# Variants of an antibody Fv against a Mesorhizobium DUF982 protein

Target, a DUF982 domain-containing protein from Mesorhizobium: MPLRWFNPPVYVKTDRPGFRLGISRIDTAAEELLKWSNRGPKWRLAAEACLTAMDGKMPTNDFRVLFEDAAEEEEMLLPD

Starting Fv: VH: QVQLVQSGAEVKKPGASVKVSCKGSGYTFTFHMIHWVRQAPGQRLEWIGEIFPLIRFAKYNQKFKGRVTLTVDISASTAYMELSSLRSEDTAVYYCARAMSFDPIDIWGQGTLVTVSS VL: DVVMTQSPLSLPVTPGEPASISCRSSQSLVPTEDDNALNWYLQKPGQSPQLLIYGGSSRYSGVPDRFSGSGSGTDFTLKISRVEAEDVGVYYCMQDLKIPPTFGQGTKVEIK

Structure prediction before any mutation:
């Protein structure tokens, strides 16, 4: 599968306080989604969008918006 | 016709390992989560974990931490569950199941009986 | 873990009559007003489970319209408007909002 990128990165929390993870690839975003334990409505939208975006049927920055919403829902989202 | 076909029944001794295979057909294997669920006699269905084949990412029920490994062979459209350090309470029917995408589970394999006895 | 509690655990039925199965969750399953992370499965004798209802009330493809799901939050119901002989088996509710997903105890439906 070709890599699919978005800008700017979405920054999320790590298990190390004071550190953040910048996510710019759909496959890395999918891995983060799958680590989270709360599969609420924003998570579900982002998860389906992962498939659509990886298949080239959604602009990567449209996916980015959905992923950012899911990160906020999981309380993982950090400022740029 | 979407189908999951599992490997045959296994009889194991305590302390051994078992590896159950699950071959998918009739759909795009990499776009659907594979879940693993078991049912011991007289017990609830119990989720073991999941693997998303496209990125080979697995997540596990903490109950099985360190004893279960989920893998896939994408070229063979096959998922595997390996359970180690078997105990008698691991005697159960083990199911693989596909999700519609990530959830819900929509198609189940036929089940694999794993019997653990001395 | 979210605990799923079904009632009744045993449900003898007469063909042609309605049946109703209740499922209660220990936590709310409504992430939005429009959807519930609650699924229903039937395991017929000697078979693996099959999906009937997902999202609280959505009927899976090929499932007869005599099956319906309702409820929200913590209380959910599966209804069979007219039970047929092929509907016997164990019915499970399942939540997939919180990891780990969890199942109810099952409700055994059988012909009396």
């Amino acid at each position: 599968m070709p890599l699919r990128w978005f800008n700017p990165p979405v920054y999320v929390k790590t298990d190390r306080p004071g550190f953040r993870l910048g996510i710019s690839r759909i496959d890395t975003a999918a891995e983060e989604l799958l680590k989270w334990s709360n599969r609420g409505p924003k998570w579900r939208l982002a998860a389906e969008a992962c498939l659509t975006a990886m298949d080239g049927k959604m602009p990567t920055n449209d996916f980015r918006v959905l992923f950012e919403d899911a990160a906020e829902e999981e309380e993982m989202l950090l400022p740029d | 016709q979407v189908q999951l076909v599992q490997s045959g029944a296994e009889v194991k001794k305590p302390g051994a390992s078992v590896k159950v295979s699950c071959k998918g057909s009739g759909y795009t294997f990499t776009f659907h989560m594979i879940h693993w669920v078991r049912q011991a006699p007289g017990q609830r269905l119990e989720w073991i974990g999941e693997i998303f084949p496209l990125i080979r990412f697995a997540k596990y029920n903490q109950k099985f931490k360190g004893r279960v490994t989920l893998t896939v062979d994408i070229s063979a459209s096959t998922a595997y569950m390996e359970l180690s350090s078997l105990r008698s309470e691991d005697t159960a029917v083990y199911y693989c199941a596909r999700a519609m995408s990530f959830d819900p589970i929509d198609i189940w394999g036929q089940g694999t009986l794993v019997t653990v006895s001395s | 873990d979210v605990v799923m509690t079904q009632s009744p655990l045993s449900l003898p039925v007469t063909p042609g009559e309605p049946a109703s199965i209740s499922c209660r969750s220990s936590q709310s399953l409504v992430p939005t007003e429009d959807d519930n992370a609650l699924n229903w499965y039937l395991q017929k004798p000697g078979q693996s489970p099959q999906l009937l209802i997902y999202g609280g009330s959505s009927r899976y493809s090929g499932v007869p319209d005599r099956f319906s799901g309702s409820g929200s939050g913590t209380d959910f119901t599966l209804k069979i408007s007219r039970v047929e002989a092929e509907d016997v088996g164990v019915y499970y509710c399942m939540q997939d909002l919180k990891i780990p997903p969890t199942f109810g105890q099952g409700t055994k439906v059988e012909i009396k």

The site comprised two helical stretches of the target, D27 to K35 and P41 to M54, and the intervening loop, W36 to G40. In the starting design, the heavy chain covered the hydrophobic surface around target L34 and L51, while the light chain lay along the loop and the beginning of the second helix. Target R39 and R44 paired with acidic side chains of the antibody.

All structures and binding effects described here were predicted by computation, and none is an experimental result. Antibody residues are labelled heavy or light and numbered sequentially along each chain.

## CDR-L3 and the heavy chain along the target loop and second helix

Trial 1 introduced light K98T, and predicted binding was weaker than for the starting design. The lysine, in CDR-L3, had only grazed target S37 and N38, and the threonine variant could not be placed reliably on the target. Such marginal contacts did not explain the loss.

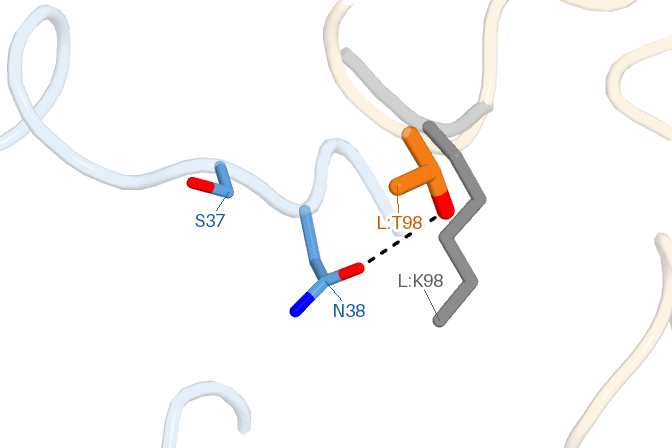
Light K98T beside target S37 and N38, with the old side chain in gray, the new one in orange and target residues in blue. These views use one predicted model apiece and draw its polar contacts as dashes; only those that persist from model to model count as bonds in the text.

Trial 2 combined heavy F31I with heavy F102D, and predicted affinity fell. Heavy F31 in CDR-H1 had rested against target D55, and heavy F102 in CDR-H3 against target L34, W43, A47 and L51. No dependable complex was obtained. A carboxylate would probably be costly to bury in that nonpolar patch, although the effects of the two substitutions were not separated.

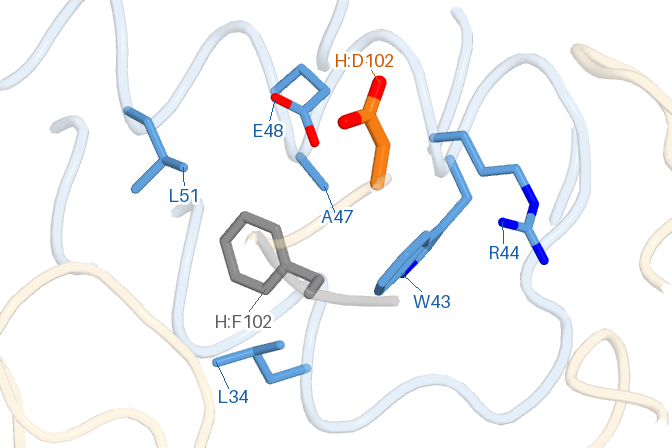
Heavy F102D, with the variant overlaid on the earlier design's pose, among target L34, W43, R44, A47, E48 and L51.

With heavy E50G, in trial 3, the Fv was predicted to bind more weakly, so the starting design remained the best so far. This CDR-H2 glutamate had formed a salt bridge with target R39. The variant's binding geometry was uncertain, but glycine has no side chain to pair with the arginine, a plausible reason for the decline.

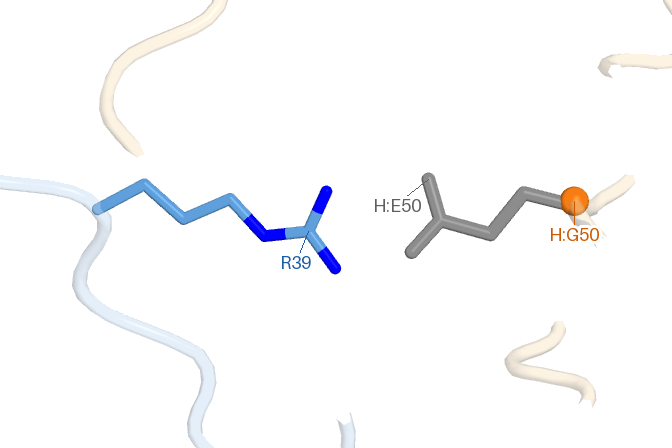
Heavy E50G near target R39, with the variant overlaid on the earlier design's pose.

Trial 4 paired heavy M33L with light D96L, and predicted binding was stronger. Heavy residue 33 made only glancing contact with target L34 and R39, before and after. Light residue 96 lost its salt bridge to target R44 but kept its backbone hydrogen bond to that residue. Elsewhere, heavy K59 gained packing against target K35, and heavy D103 against target R44. This closer fit may have outweighed the lost charge pair, though neither substitution could be credited alone. Both were carried forward.

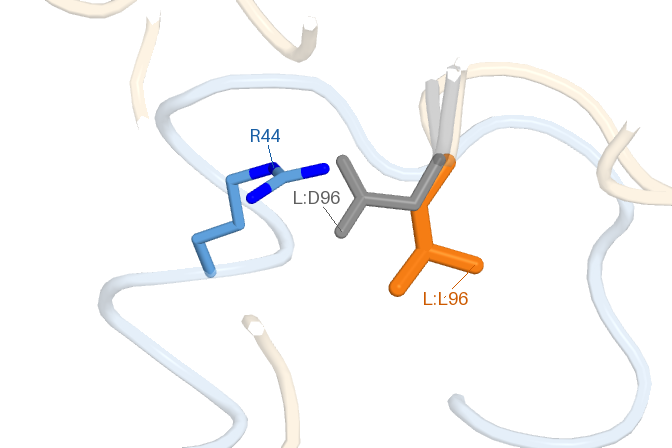
Light D96L next to target R44.

## CDR-H2 across the helices and the loop

In trial 5, heavy I55Y made predicted binding much weaker than that of the best design so far. The isoleucine had sat against target A30 and E31 on the first helix, and the variant had no well-defined bound arrangement. A long, rigid tyrosine may not fit where a compact branched side chain lay close to the helix.

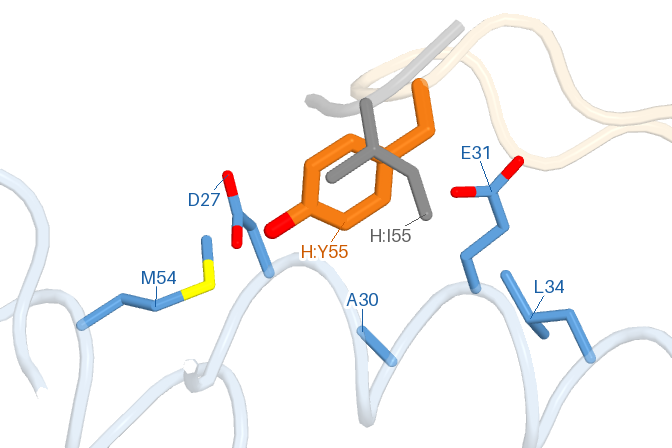
Heavy I55Y with target D27, A30, E31, L34 and M54.

The heavy F57L variant of trial 6 was expected to be a much weaker binder. The phenylalanine had spanned target E31, L34 and K35, neighbours on one helical face. The leucine's contacts could not be established. Because leucine is also nonpolar, the result suggested that the broad, flat ring mattered beyond its hydrophobicity.

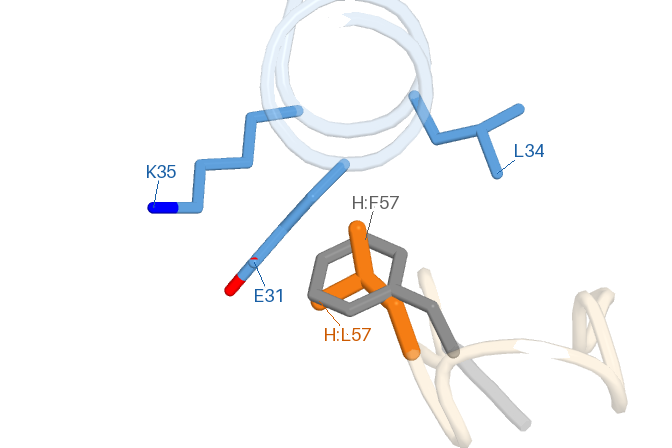
Heavy F57L facing target E31, L34 and K35.

Trial 7 tested heavy F52Y, and predicted affinity fell sharply. Heavy F52 had bridged the helices by touching target L34 and L51, whereas the variant gave no trustworthy placement. Tyrosine adds only a hydroxyl, which may have lacked either room or a hydrogen-bond partner between the leucines.

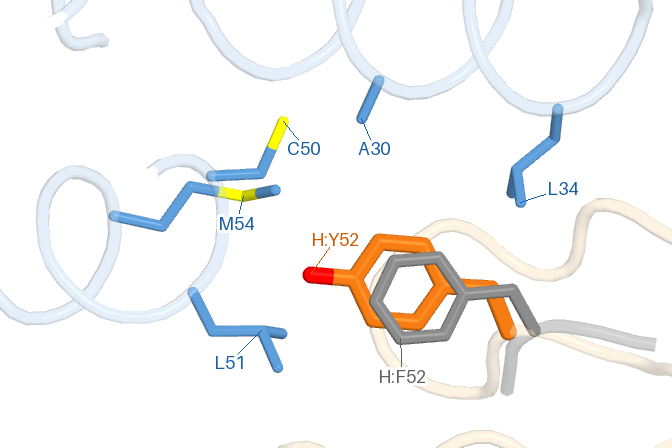
Heavy F52Y among target A30, L34, C50, L51 and M54.

Heavy E50W, in trial 8, gave an Fv predicted to bind far more weakly. The substitution removed the carboxylate that paired with target R39, and the bound structure was left unresolved. Since both glycine and tryptophan fared worse than glutamate, the missing charge was a likely shared cause, perhaps compounded here by the bulk of the indole.

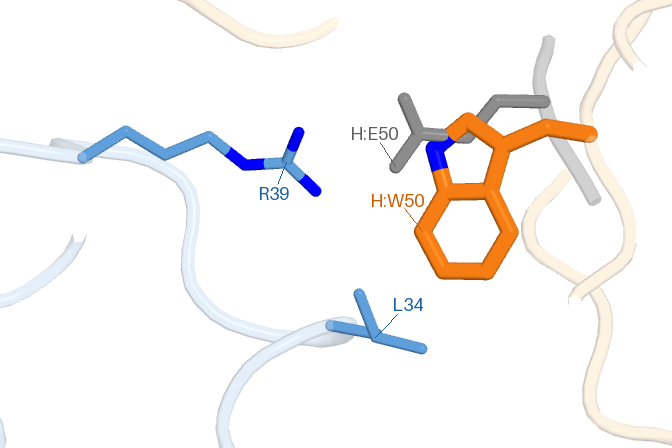
Heavy E50W with target L34 and R39.

## CDR-H3 and CDR-H1 on the second helix

In trial 9, heavy D103A produced a large fall in predicted affinity. The aspartate had lain against target R44 and formed a salt bridge with it. Alanine cannot make that charge pair, but without a reliable model of the complex, the lost contact could not be distinguished from an effect on the shape of CDR-H3.

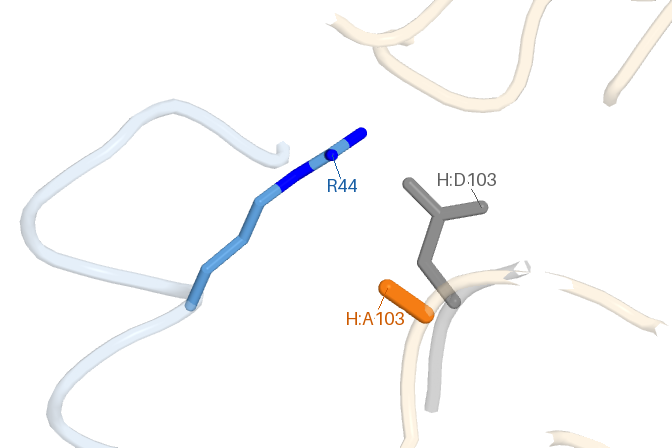
Heavy D103A beside target R44.

Trial 10 introduced heavy F31N, and the variant was predicted to bind more tightly. In the trial 4 design, the phenylalanine had contacted target M1 and L51; asparagine kept only L51. Heavy F102 gained contact with target E48, while light D35 met target P41 and formed a salt bridge with target R44. That arginine lost its packing with heavy D103 and its hydrogen bond to the light L96 backbone. The smaller residue may have let the Fv settle differently, and this variant became the best design so far.

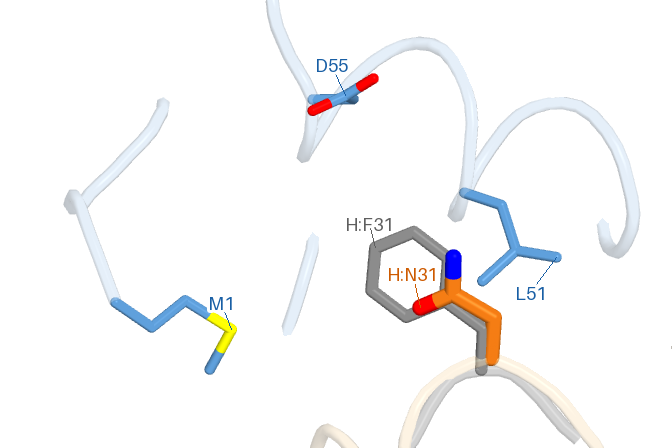
Heavy F31N with target M1, L51 and D55.

## The tip of CDR-H2 and the light-chain loops

Heavy I55M and light L97E were made together in trial 11, and predicted binding was much weaker. The methionine reached target D27 in place of the isoleucine's contacts with target A30, E31 and M54. Light residue 97 kept its main-chain hydrogen bond to target R39, but its packing moved from that residue to target G40. Heavy F52, L54 and K59 lost packing against target L51, M54 and K35, respectively. New contacts from heavy D103 and light D35 to target R44 apparently did not offset this loosening of CDR-H2, which could not be assigned to either substitution alone.

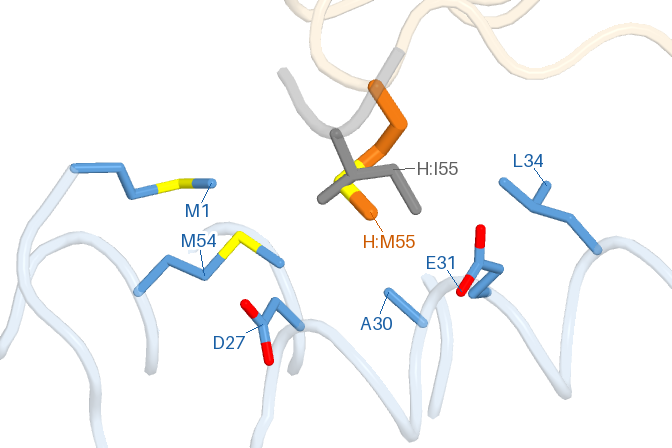
Heavy I55M with target M1, D27, A30, E31, L34 and M54.

Trial 12 combined light T32H and light I99L, and predicted affinity fell. The histidine leaned on target P41, which the threonine had only brushed in the best design so far. Leucine preserved the isoleucine's main-chain hydrogen bond with target S37 and its packing against target S37 and R39. The contacts therefore offered no explanation for the outcome.

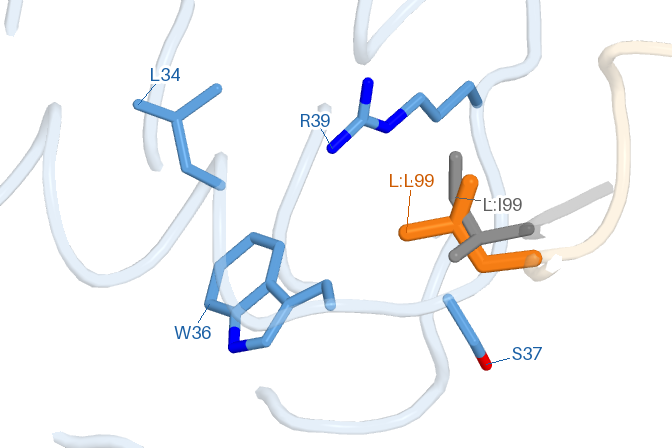
Light I99L beside target L34, W36, S37 and R39.

## CDR-H3 around target W43 and R44

The heavy F102L variant of trial 13 was predicted to bind much more weakly. The ring had covered target W43, A47, E48 and L51 along the second helix, and no convincing bound structure emerged with leucine. The smaller aliphatic side chain probably could not span the same surface.

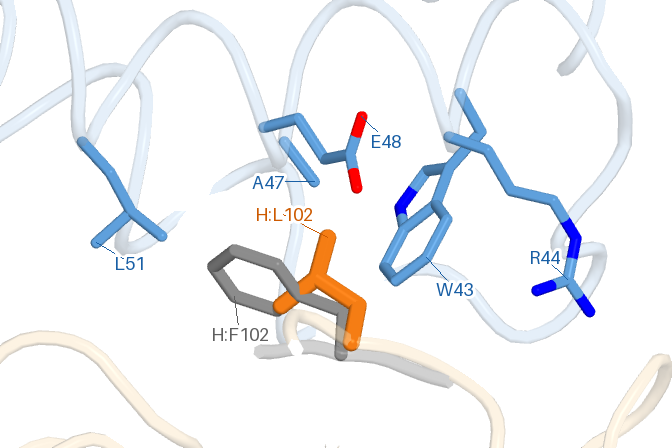
Heavy F102L among target W43, R44, A47, E48 and L51.

With heavy D103G, in trial 14, predicted affinity rose. Glycine gave up the salt bridge to target R44 and scarcely reached that residue. The hydrogen bond from heavy S101 to target E48 was also lost, as was the contact of light D35 with target P41. In exchange, light D34 settled against target G40, and light N36 hydrogen-bonded to the backbone of target R39. The substitution was carried forward.

Glycine may have allowed a loop conformation unavailable to alanine, bringing CDR-L1 closer to the target. Alternatively, the aspartate may have become dispensable once light D35 paired with target R44, a bridge absent from the design in which alanine was tested. The different backgrounds left both readings open.

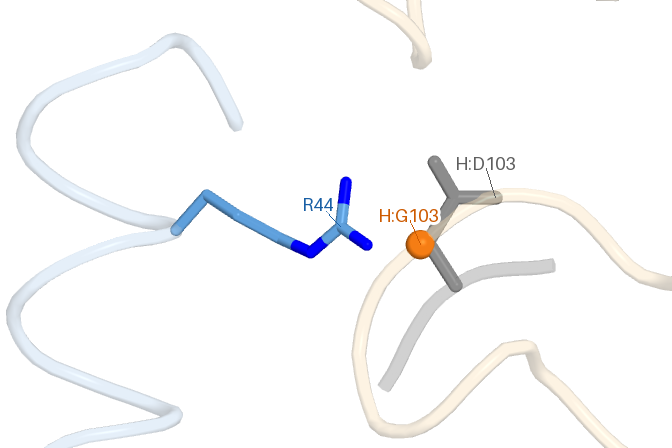
Heavy D103G beside target R44.

## Heavy-chain packing and light-chain contacts with the loop

Trial 15 paired heavy K59E with light N36E, and the variant was expected to be a weaker binder. Heavy E59 touched target L34 and K35 but lacked the lysine's hydrogen bond to the target K35 backbone. Light E36 held no persistent contact, light D34 left target G40, and light D35 lost its salt bridge with target R44. Each substitution replaced a hydrogen-bond donor with a carboxylate, which cannot donate to a backbone carbonyl, so either could have contributed.

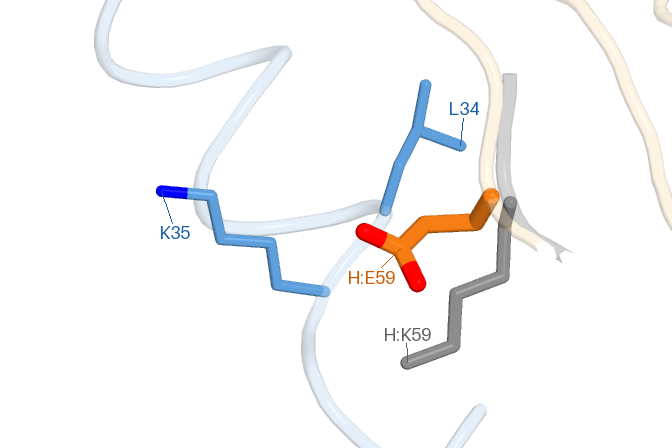
Heavy K59E with target L34 and K35.

In trial 16, heavy F57N weakened predicted binding. Asparagine retained contact with target L34 but not with target E31 or K35. Together with the leucine variant, this suggested that an aromatic ring suited the position because it could also cover the aliphatic portions of those two charged side chains.

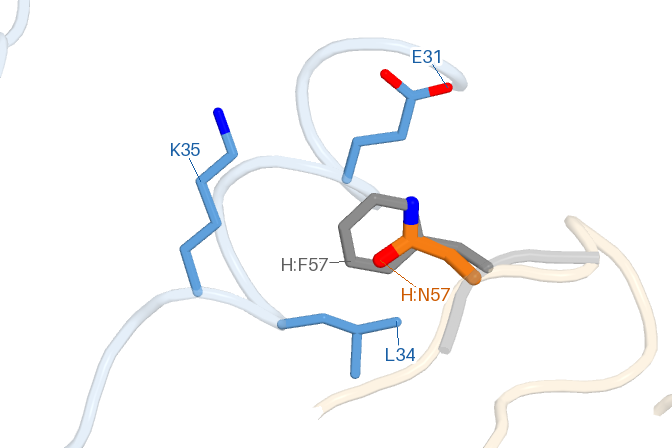
Heavy F57N facing target E31, L34 and K35.

Trial 17 applied heavy F102L to the design carrying heavy G103, and predicted affinity fell steeply. Of the ring's contacts with target W43, A47, E48 and L51, leucine kept only A47. Heavy L33 gained contact with target L34 and heavy I55 shifted from target M54 to D27, while light D34 and N36 lost their hold on target G40 and R39. The phenylalanine thus appeared to help position both chains as well as cover its own patch.

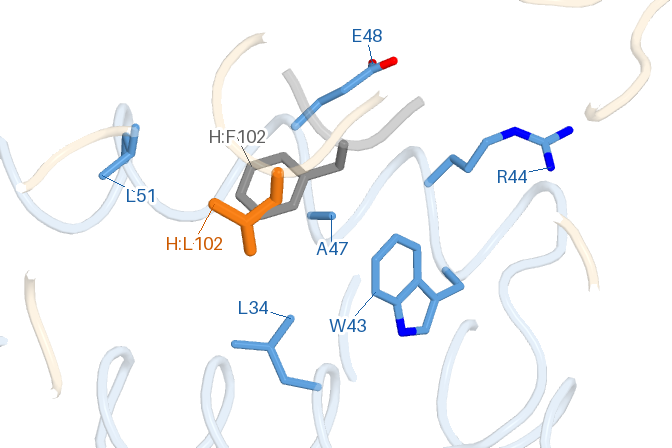
Heavy F102L with target L34, W43, R44, A47, E48 and L51.

Light N36D and light K98L, combined in trial 18, made predicted binding far weaker. The leucine lay closer against target N38 than the lysine had, but the aspartate lost the hydrogen bond to the target R39 backbone and found no lasting partner. Contacts of heavy I55 with target M54 and of light D34 with target G40 also disappeared. Loss of the amide donor was a plausible cause, as in trial 15, although light N36 was never substituted alone.

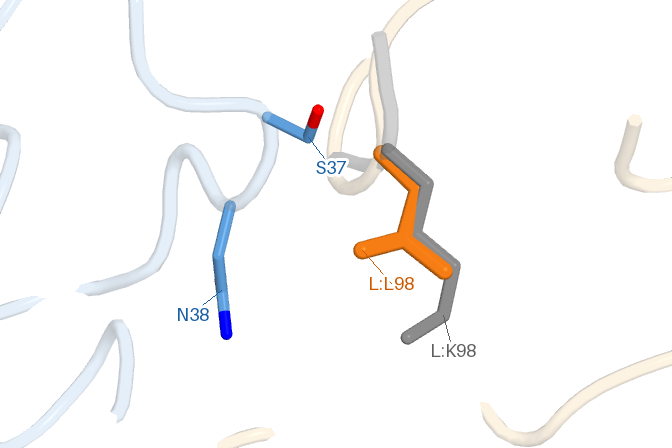
Light K98L beside target S37 and N38.

## The complete interface

The best design overall came from trial 14. It carried heavy F31N, M33L and D103G together with light D96L, and was predicted to bind much more tightly than the starting Fv.

Final Fv: VH: QVQLVQSGAEVKKPGASVKVSCKGSGYTFTNHLIHWVRQAPGQRLEWIGEIFPLIRFAKYNQKFKGRVTLTVDISASTAYMELSSLRSEDTAVYYCARAMSFGPIDIWGQGTLVTVSS VL: DVVMTQSPLSLPVTPGEPASISCRSSQSLVPTEDDNALNWYLQKPGQSPQLLIYGGSSRYSGVPDRFSGSGSGTDFTLKISRVEAEDVGVYYCMQLLKIPPTFGQGTKVEIK

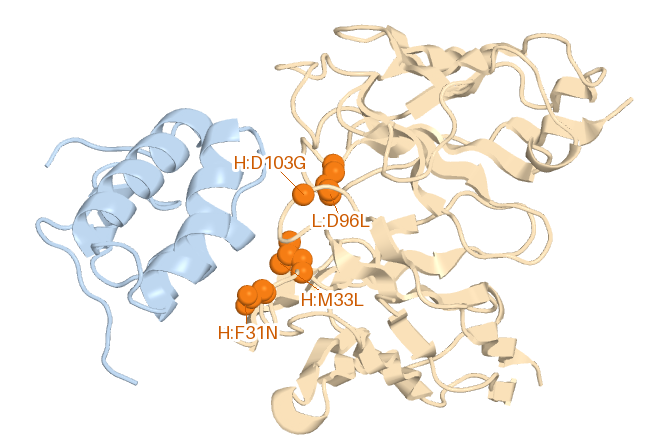
The whole final complex, with the target in pale blue, the binder in pale orange and side chains that differ from the start as orange spheres.

Against this target, the predictions favored a nonpolar heavy-chain surface across both helices: phenylalanine at heavy 52 against target L34 and L51, at heavy 57 over target E31, L34 and K35, and at heavy 102 along target W43 to L51. They also favored a compact isoleucine at heavy 55 and, at the edge of this patch, asparagine over phenylalanine at heavy 31.

Around that core, the preferred design gave each target arginine an acidic partner, heavy E50 for R39 and light D35 for R44. Further acids near target R44 were not required, since leucine at light 96 and glycine at heavy 103 were both retained. Heavy K59 and light N36 offered side-chain hydrogen bonds to the target backbone, and light L97 and I99 held the target loop through their main chains.

The predictions argued against smaller side chains at heavy 57 or 102, tyrosine at heavy 52 or 55, and removal of the acid at heavy 50. Alanine at heavy 103 was disfavored in the one background tested. Acidic residues at heavy 59 or 102 and at light 36 or 97 also appeared unfavorable, although that evidence came only from paired substitutions.